Interviewer: The target is a MoaD/ThiS family protein from Pontibacillus, and the site spans several strands and their neighbouring loops. The target sequence: MVKVLLLAQFQEAAGRESVEMEAGGQTVAHVKSTLKENYNVLDLDHAQVTVNDEYKDMDTELSDGDTVAFIPPQS

The starting nanobody, numbered sequentially rather than by an antibody scheme: EVQLLESGGGLVQAGDSLRLSCAASGRTFSINTMGWFRQAPGKEREFVAAILLRSGYTYYADSVKGRFTISRDNAKNTVYLQMNSLKPEDTAIYYCAASRRVLTESPYDENKYDYWGQGTQVTVSS

What does the site offer?

Designer: The target's strands present hydrophobic Leu5, Leu7, Ala69 and Ile71, and a loop carries Asn52, Asp53, Glu54 and Tyr55. All structures and binding outcomes here are computed predictions, not measurements. Each step makes replacements in the template, the best binder so far.

Interviewer: Briefly: G56V, V102I and L103D, and binding?

Designer: Greatly impaired, in the prediction. Binder Val102, in CDR3, lies against target Thr50, Asp53 and Tyr55, while binder Gly56 and Leu103 only graze the surface. No reliable pose emerges with the replacements, so their effects can't be separated.

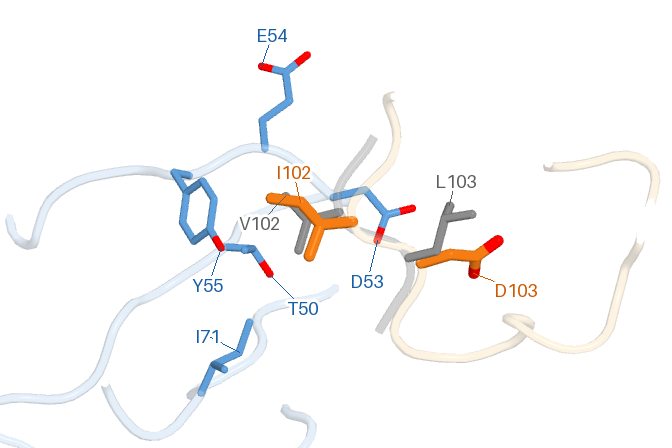
V102I and L103D, with old side chains gray and new ones orange, near target Thr50, Asp53 and Tyr55 in blue. The close-ups each come from a single predicted structure, whose polar contacts are dashed; the text follows the consensus of the predictions, so the two can differ.

Interviewer: Do L52N and T104N make the association less stable?

Designer: Yes, it is predicted to be far less stable, with no convincing bound arrangement. Binder Thr104 rests on target Leu7, Ala69 and Ile71, and binder Leu52 brushes that isoleucine. Polar amides may suit this hydrophobic patch poorly.

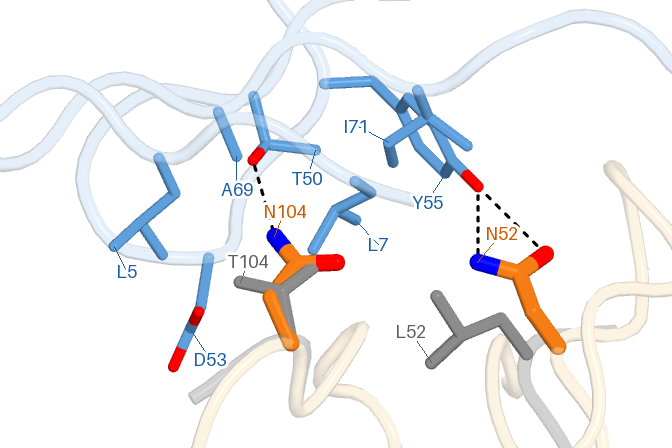
T104N and L52N near target Leu7, Ala69 and Ile71.

Interviewer: Is Y57V harmful or helpful?

Designer: Helpful, as modelled, and it enters the template. In CDR2, the tyrosine presses against target Leu7 and Ala8, whereas valine only skims them and Ile71. Lighter contact doesn't itself explain the gain, though a smaller side chain may let the loop settle better.

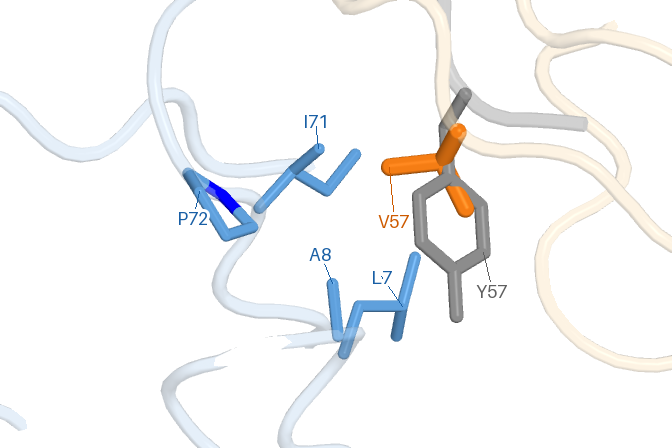
Y57V near target Leu7, Ala8 and Ile71.

Interviewer: Tell me if R101K, V102A and E105M compromise binding.

Designer: Yes, predicted binding is compromised. Binder residue 101 switches its salt bridge from target Asp53 to Glu54. Binder Ala102 keeps the backbone hydrogen bond to target Asp53 but leaves Thr50. Binder residue 105 trades a salt bridge with target Lys3 and contact with Leu5 for contact with Asp53 and Thr67. No single culprit is isolated.

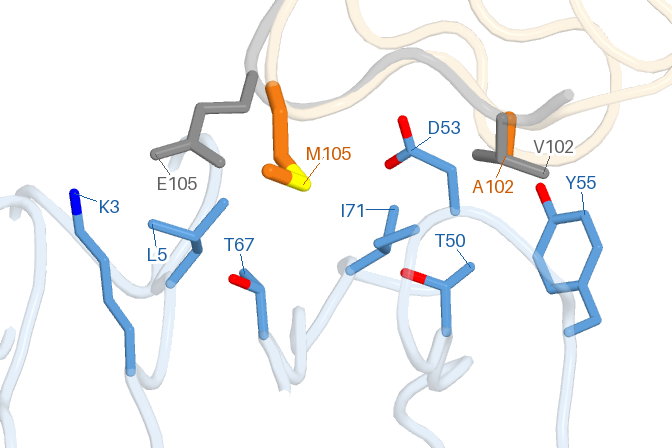
V102A and E105M near target Lys3, Asp53, Tyr55 and Thr67.

Interviewer: Briefly: S55I and V102I, and binding?

Designer: Predicted binding is severely impaired, and no dependable pose remains. In this template, binder Ser55 lightly touches target Gln48, Ile71, Pro72 and Gln74. Both replacements add bulk, which at binder position 102 might disturb the backbone pairing with target Asp53.

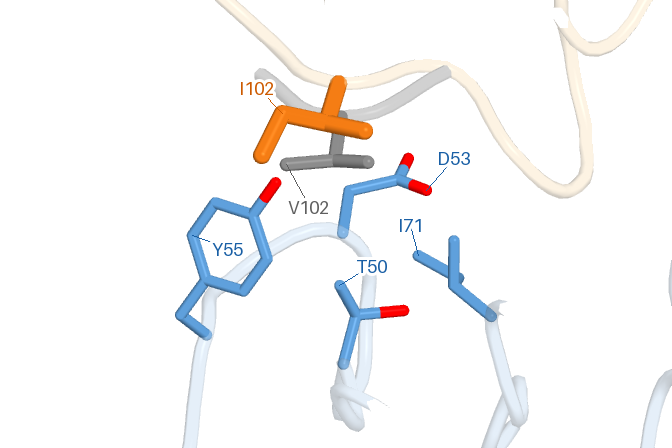
V102I near target Thr50, Asp53 and Tyr55.

Interviewer: Do S55Q, V102A and E105M make the association less stable?

Designer: No, the modelled association becomes more stable, and all three join the template. Binder Gln55 reaches further than serine, hydrogen bonding to target Gln48 and Tyr55 and resting on Ile71. Binder Met105 lies along target Asn52, Asp53 and Thr67. That aspartate gains hydrogen bonds from binder Thr104 and Met105, though it loses its salt bridge to binder Arg101. V102A and E105M lose ground when combined with R101K instead, which suggests the glutamine matters.

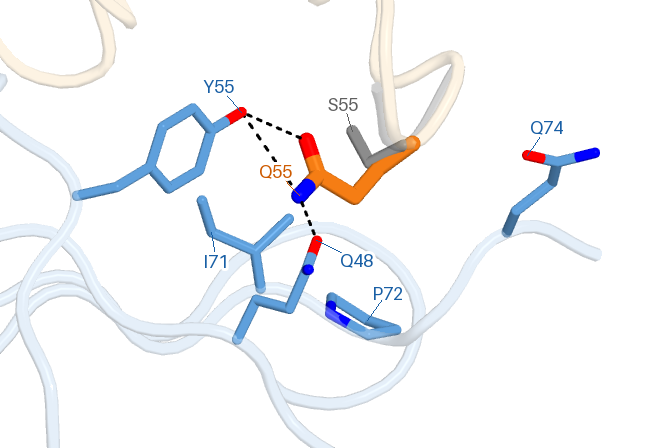
S55Q near target Gln48, Tyr55 and Ile71.

Interviewer: Are R54H, L103F and M105Q harmful or helpful?

Designer: Very harmful, according to the prediction. Binder His54 has less contact than arginine with target Tyr55, and binder Phe103 less than leucine with target Asp53. Binder Gln105 leaves target Asn52, Asp53 and Thr67 for Lys3 and Leu5. Together they seem to loosen the hold on the target's loop.

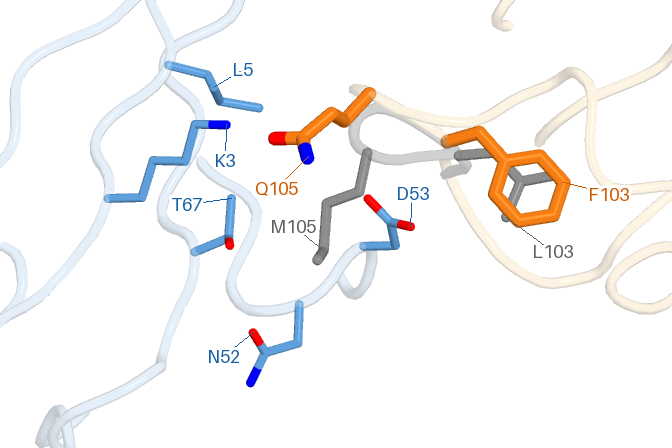
M105Q and L103F near target Lys3, Leu5 and Asp53.

Interviewer: Tell me if Q55V and L103G compromise binding.

Designer: Yes, computed binding is badly compromised. Binder Val55 touches target Gln48 and Ile71 but can't make glutamine's side-chain hydrogen bonds. Binder Gly103 gains a backbone hydrogen bond to target Asp53, while binder Met105 loses its own. Glycine may also make CDR3 too flexible.

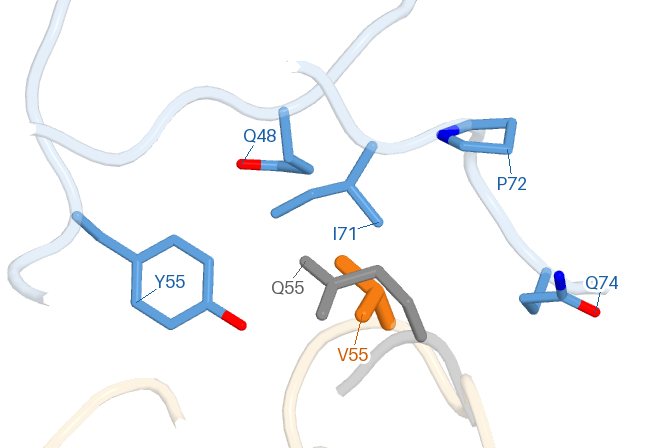
Q55V near target Gln48, Tyr55 and Ile71.

Interviewer: Briefly: Y59F and R101K, and binding?

Designer: They improve it in the prediction, and the template takes both. Binder Lys101 stays against target Asp53 and adds a salt bridge to Glu54. Binder Tyr59 grazes target Leu7, while phenylalanine makes no lasting contact. The new charge pair is a plausible cause, but this step doesn't isolate it.

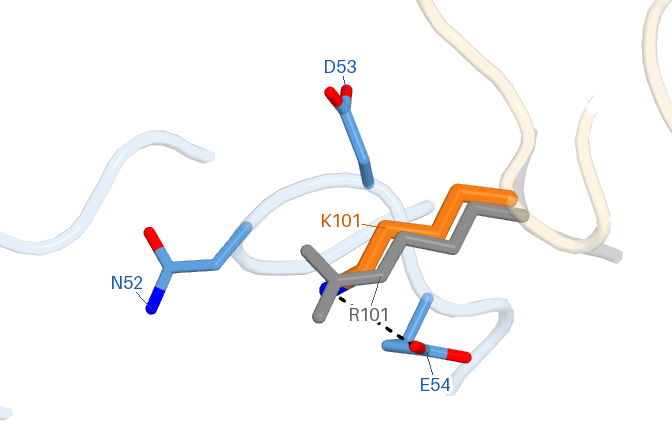
R101K near target Asp53 and Glu54.

Interviewer: Do V57L and A102F make the association less stable?

Designer: Yes, far less stable as computed, with no trustworthy pose. Binder Val57 sits on target Ala8, and binder Ala102 pairs with the backbone of target Asp53 beside Tyr55. That close approach may leave no room for a ring, though the leucine could also contribute.

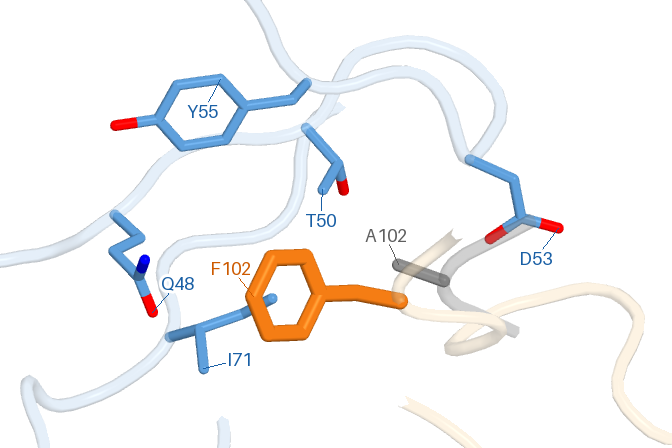
A102F near target Thr50, Asp53 and Tyr55.

Interviewer: Are N32L, R54K and L103F harmful or helpful?

Designer: Strongly harmful, as predicted. Binder residues 32, in CDR1, and 54 lean on target Tyr55 both before and after, and binder Phe103 makes more contact than leucine with target Asp53. The contacts don't explain the loss.

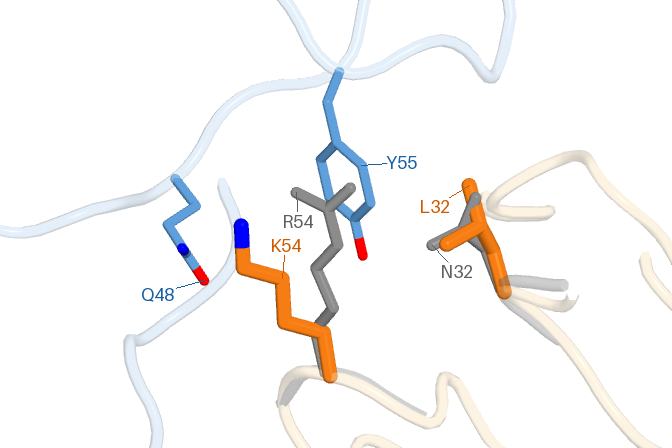
R54K and N32L near target Gln48 and Tyr55.

Interviewer: Tell me if L103Y compromises binding.

Designer: Yes, modelled binding suffers greatly. Tyrosine presses on target Asp53, which leucine only brushes, and binder Met105 loses both its contact and its backbone hydrogen bond there. The ring may displace this part of CDR3.

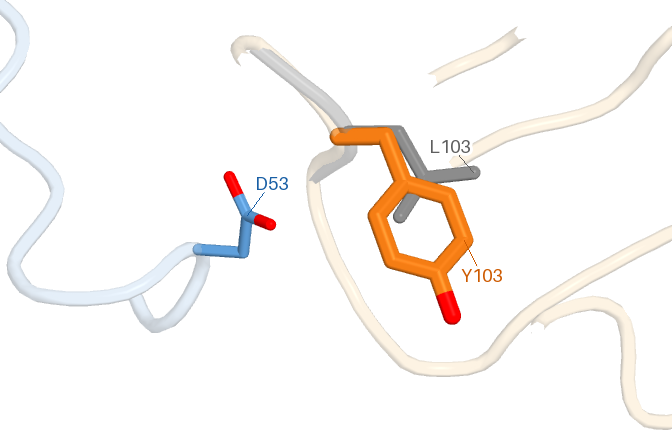
L103Y near target Asp53.

Interviewer: Briefly: R54W and M105R, and binding?

Designer: They are predicted to impair it. Binder Trp54 stays on target Tyr55. Binder Arg105 keeps methionine's contacts, adding a hydrogen bond to target Asn52 and a salt bridge to Asp53. Those look favorable, so the contacts leave the decline unexplained.

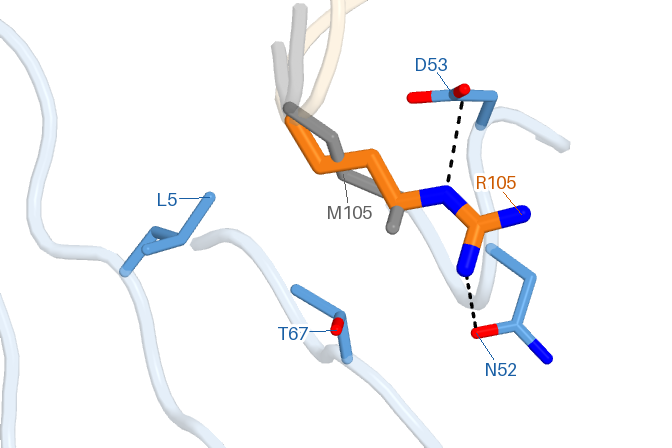
M105R near target Asn52, Asp53 and Thr67.

Interviewer: Does A102V make the association less stable?

Designer: Yes, the computed association becomes less stable. Valine keeps the backbone bond to target Asp53 and regains Thr50, but binder Asn32 comes off target Tyr55. As this replacement stands alone, alanine is favored in this template, perhaps because it lets neighbouring loops approach closely.

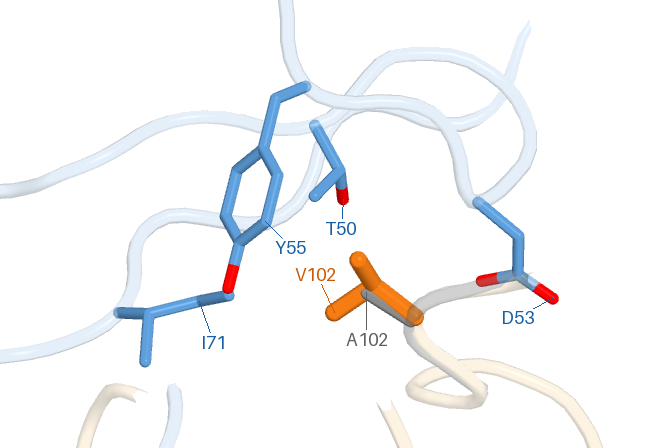
A102V near target Thr50, Asp53 and Tyr55.

Interviewer: Are K101H and M105H harmful or helpful?

Designer: Harmful, the prediction says. Binder His101 offers target Glu54 a hydrogen bond in place of a salt bridge, consistent with histidine being mostly uncharged. Binder His105 retains target Thr67 and the backbone bond to Asp53, but lies against Leu5 instead of Asn52 and Asp53. Either change could be responsible.

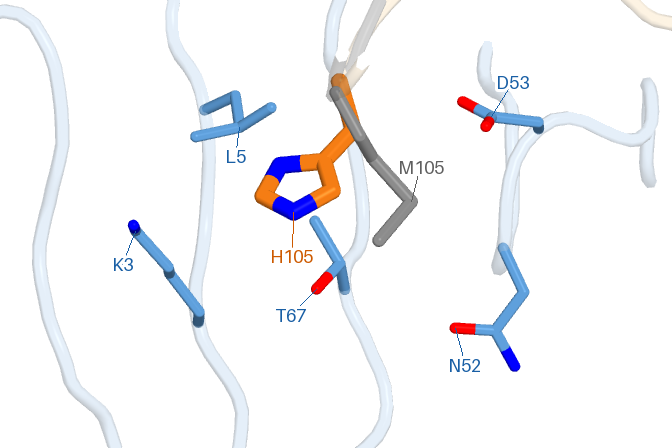
M105H near target Leu5, Asp53 and Thr67.

Interviewer: Tell me if L103D compromises binding.

Designer: Yes, predicted binding falls sharply. Where leucine skims target Asp53, aspartate brings two negative charges together. Repulsion may contribute, but uncharged replacements here also appear in much poorer designs, so leucine may additionally support the shape of CDR3.

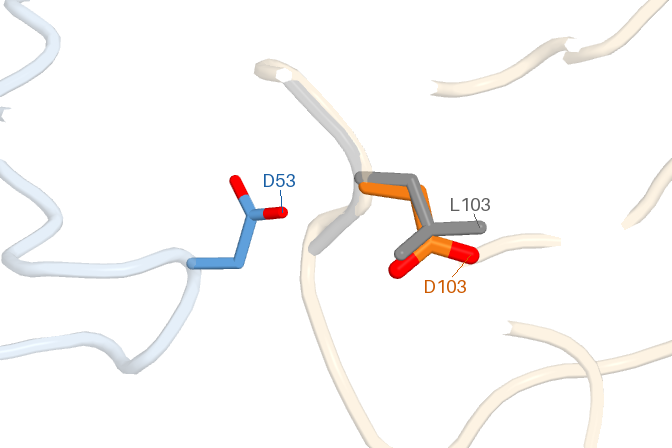
L103D near target Asp53.

Interviewer: Which design is best overall?

Designer: The template carrying S55Q, Y57V, Y59F, R101K, V102A and E105M. It is predicted to bind far better than the start, with a confidently modelled interface. Its sequence: EVQLLESGGGLVQAGDSLRLSCAASGRTFSINTMGWFRQAPGKEREFVAAILLRQGVTFYADSVKGRFTISRDNAKNTVYLQMNSLKPEDTAIYYCAASRKALTMSPYDENKYDYWGQGTQVTVSS

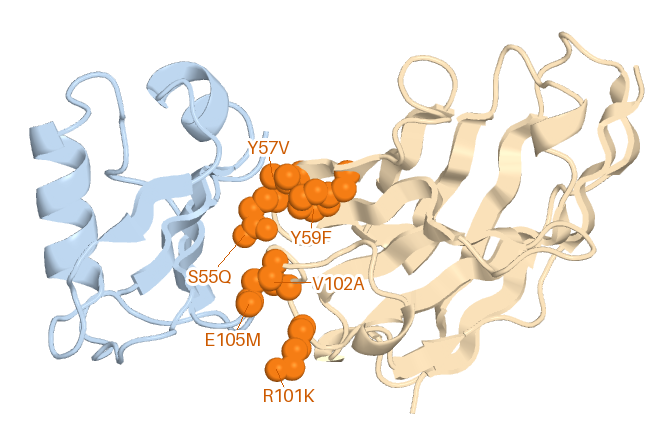
The final complex, with the target pale blue, the binder pale orange and side chains that differ from the start as orange spheres.

Interviewer: What does this target want from a binder?

Designer: The predictions favor a CDR3 fitted closely to the target's acidic loop. That means lysine at binder position 101 to pair with target Glu54, and small alanine at binder position 102, backbone to backbone with target Asp53. Binder Thr104 both hydrogen bonds to that aspartate and covers target Leu7, Ala69 and Ile71, while flexible, uncharged binder Met105 spans target Asn52, Asp53 and Thr67.

In CDR2, they favor a long polar side chain, binder Gln55, to hydrogen bond with target Gln48 and Tyr55, and compact binder Val57 beside target Ala8. Binder Asn32 and Arg54 rest on target Tyr55, and binder Leu52 on target Ile71.

They argue against bulk at binder position 102 and against replacing binder Leu103 with an aromatic or acidic residue, however little that leucine touches the target. Putting asparagine at both binder positions 52 and 104 also looks best avoided, and extra contacts alone are no assurance of better predicted binding.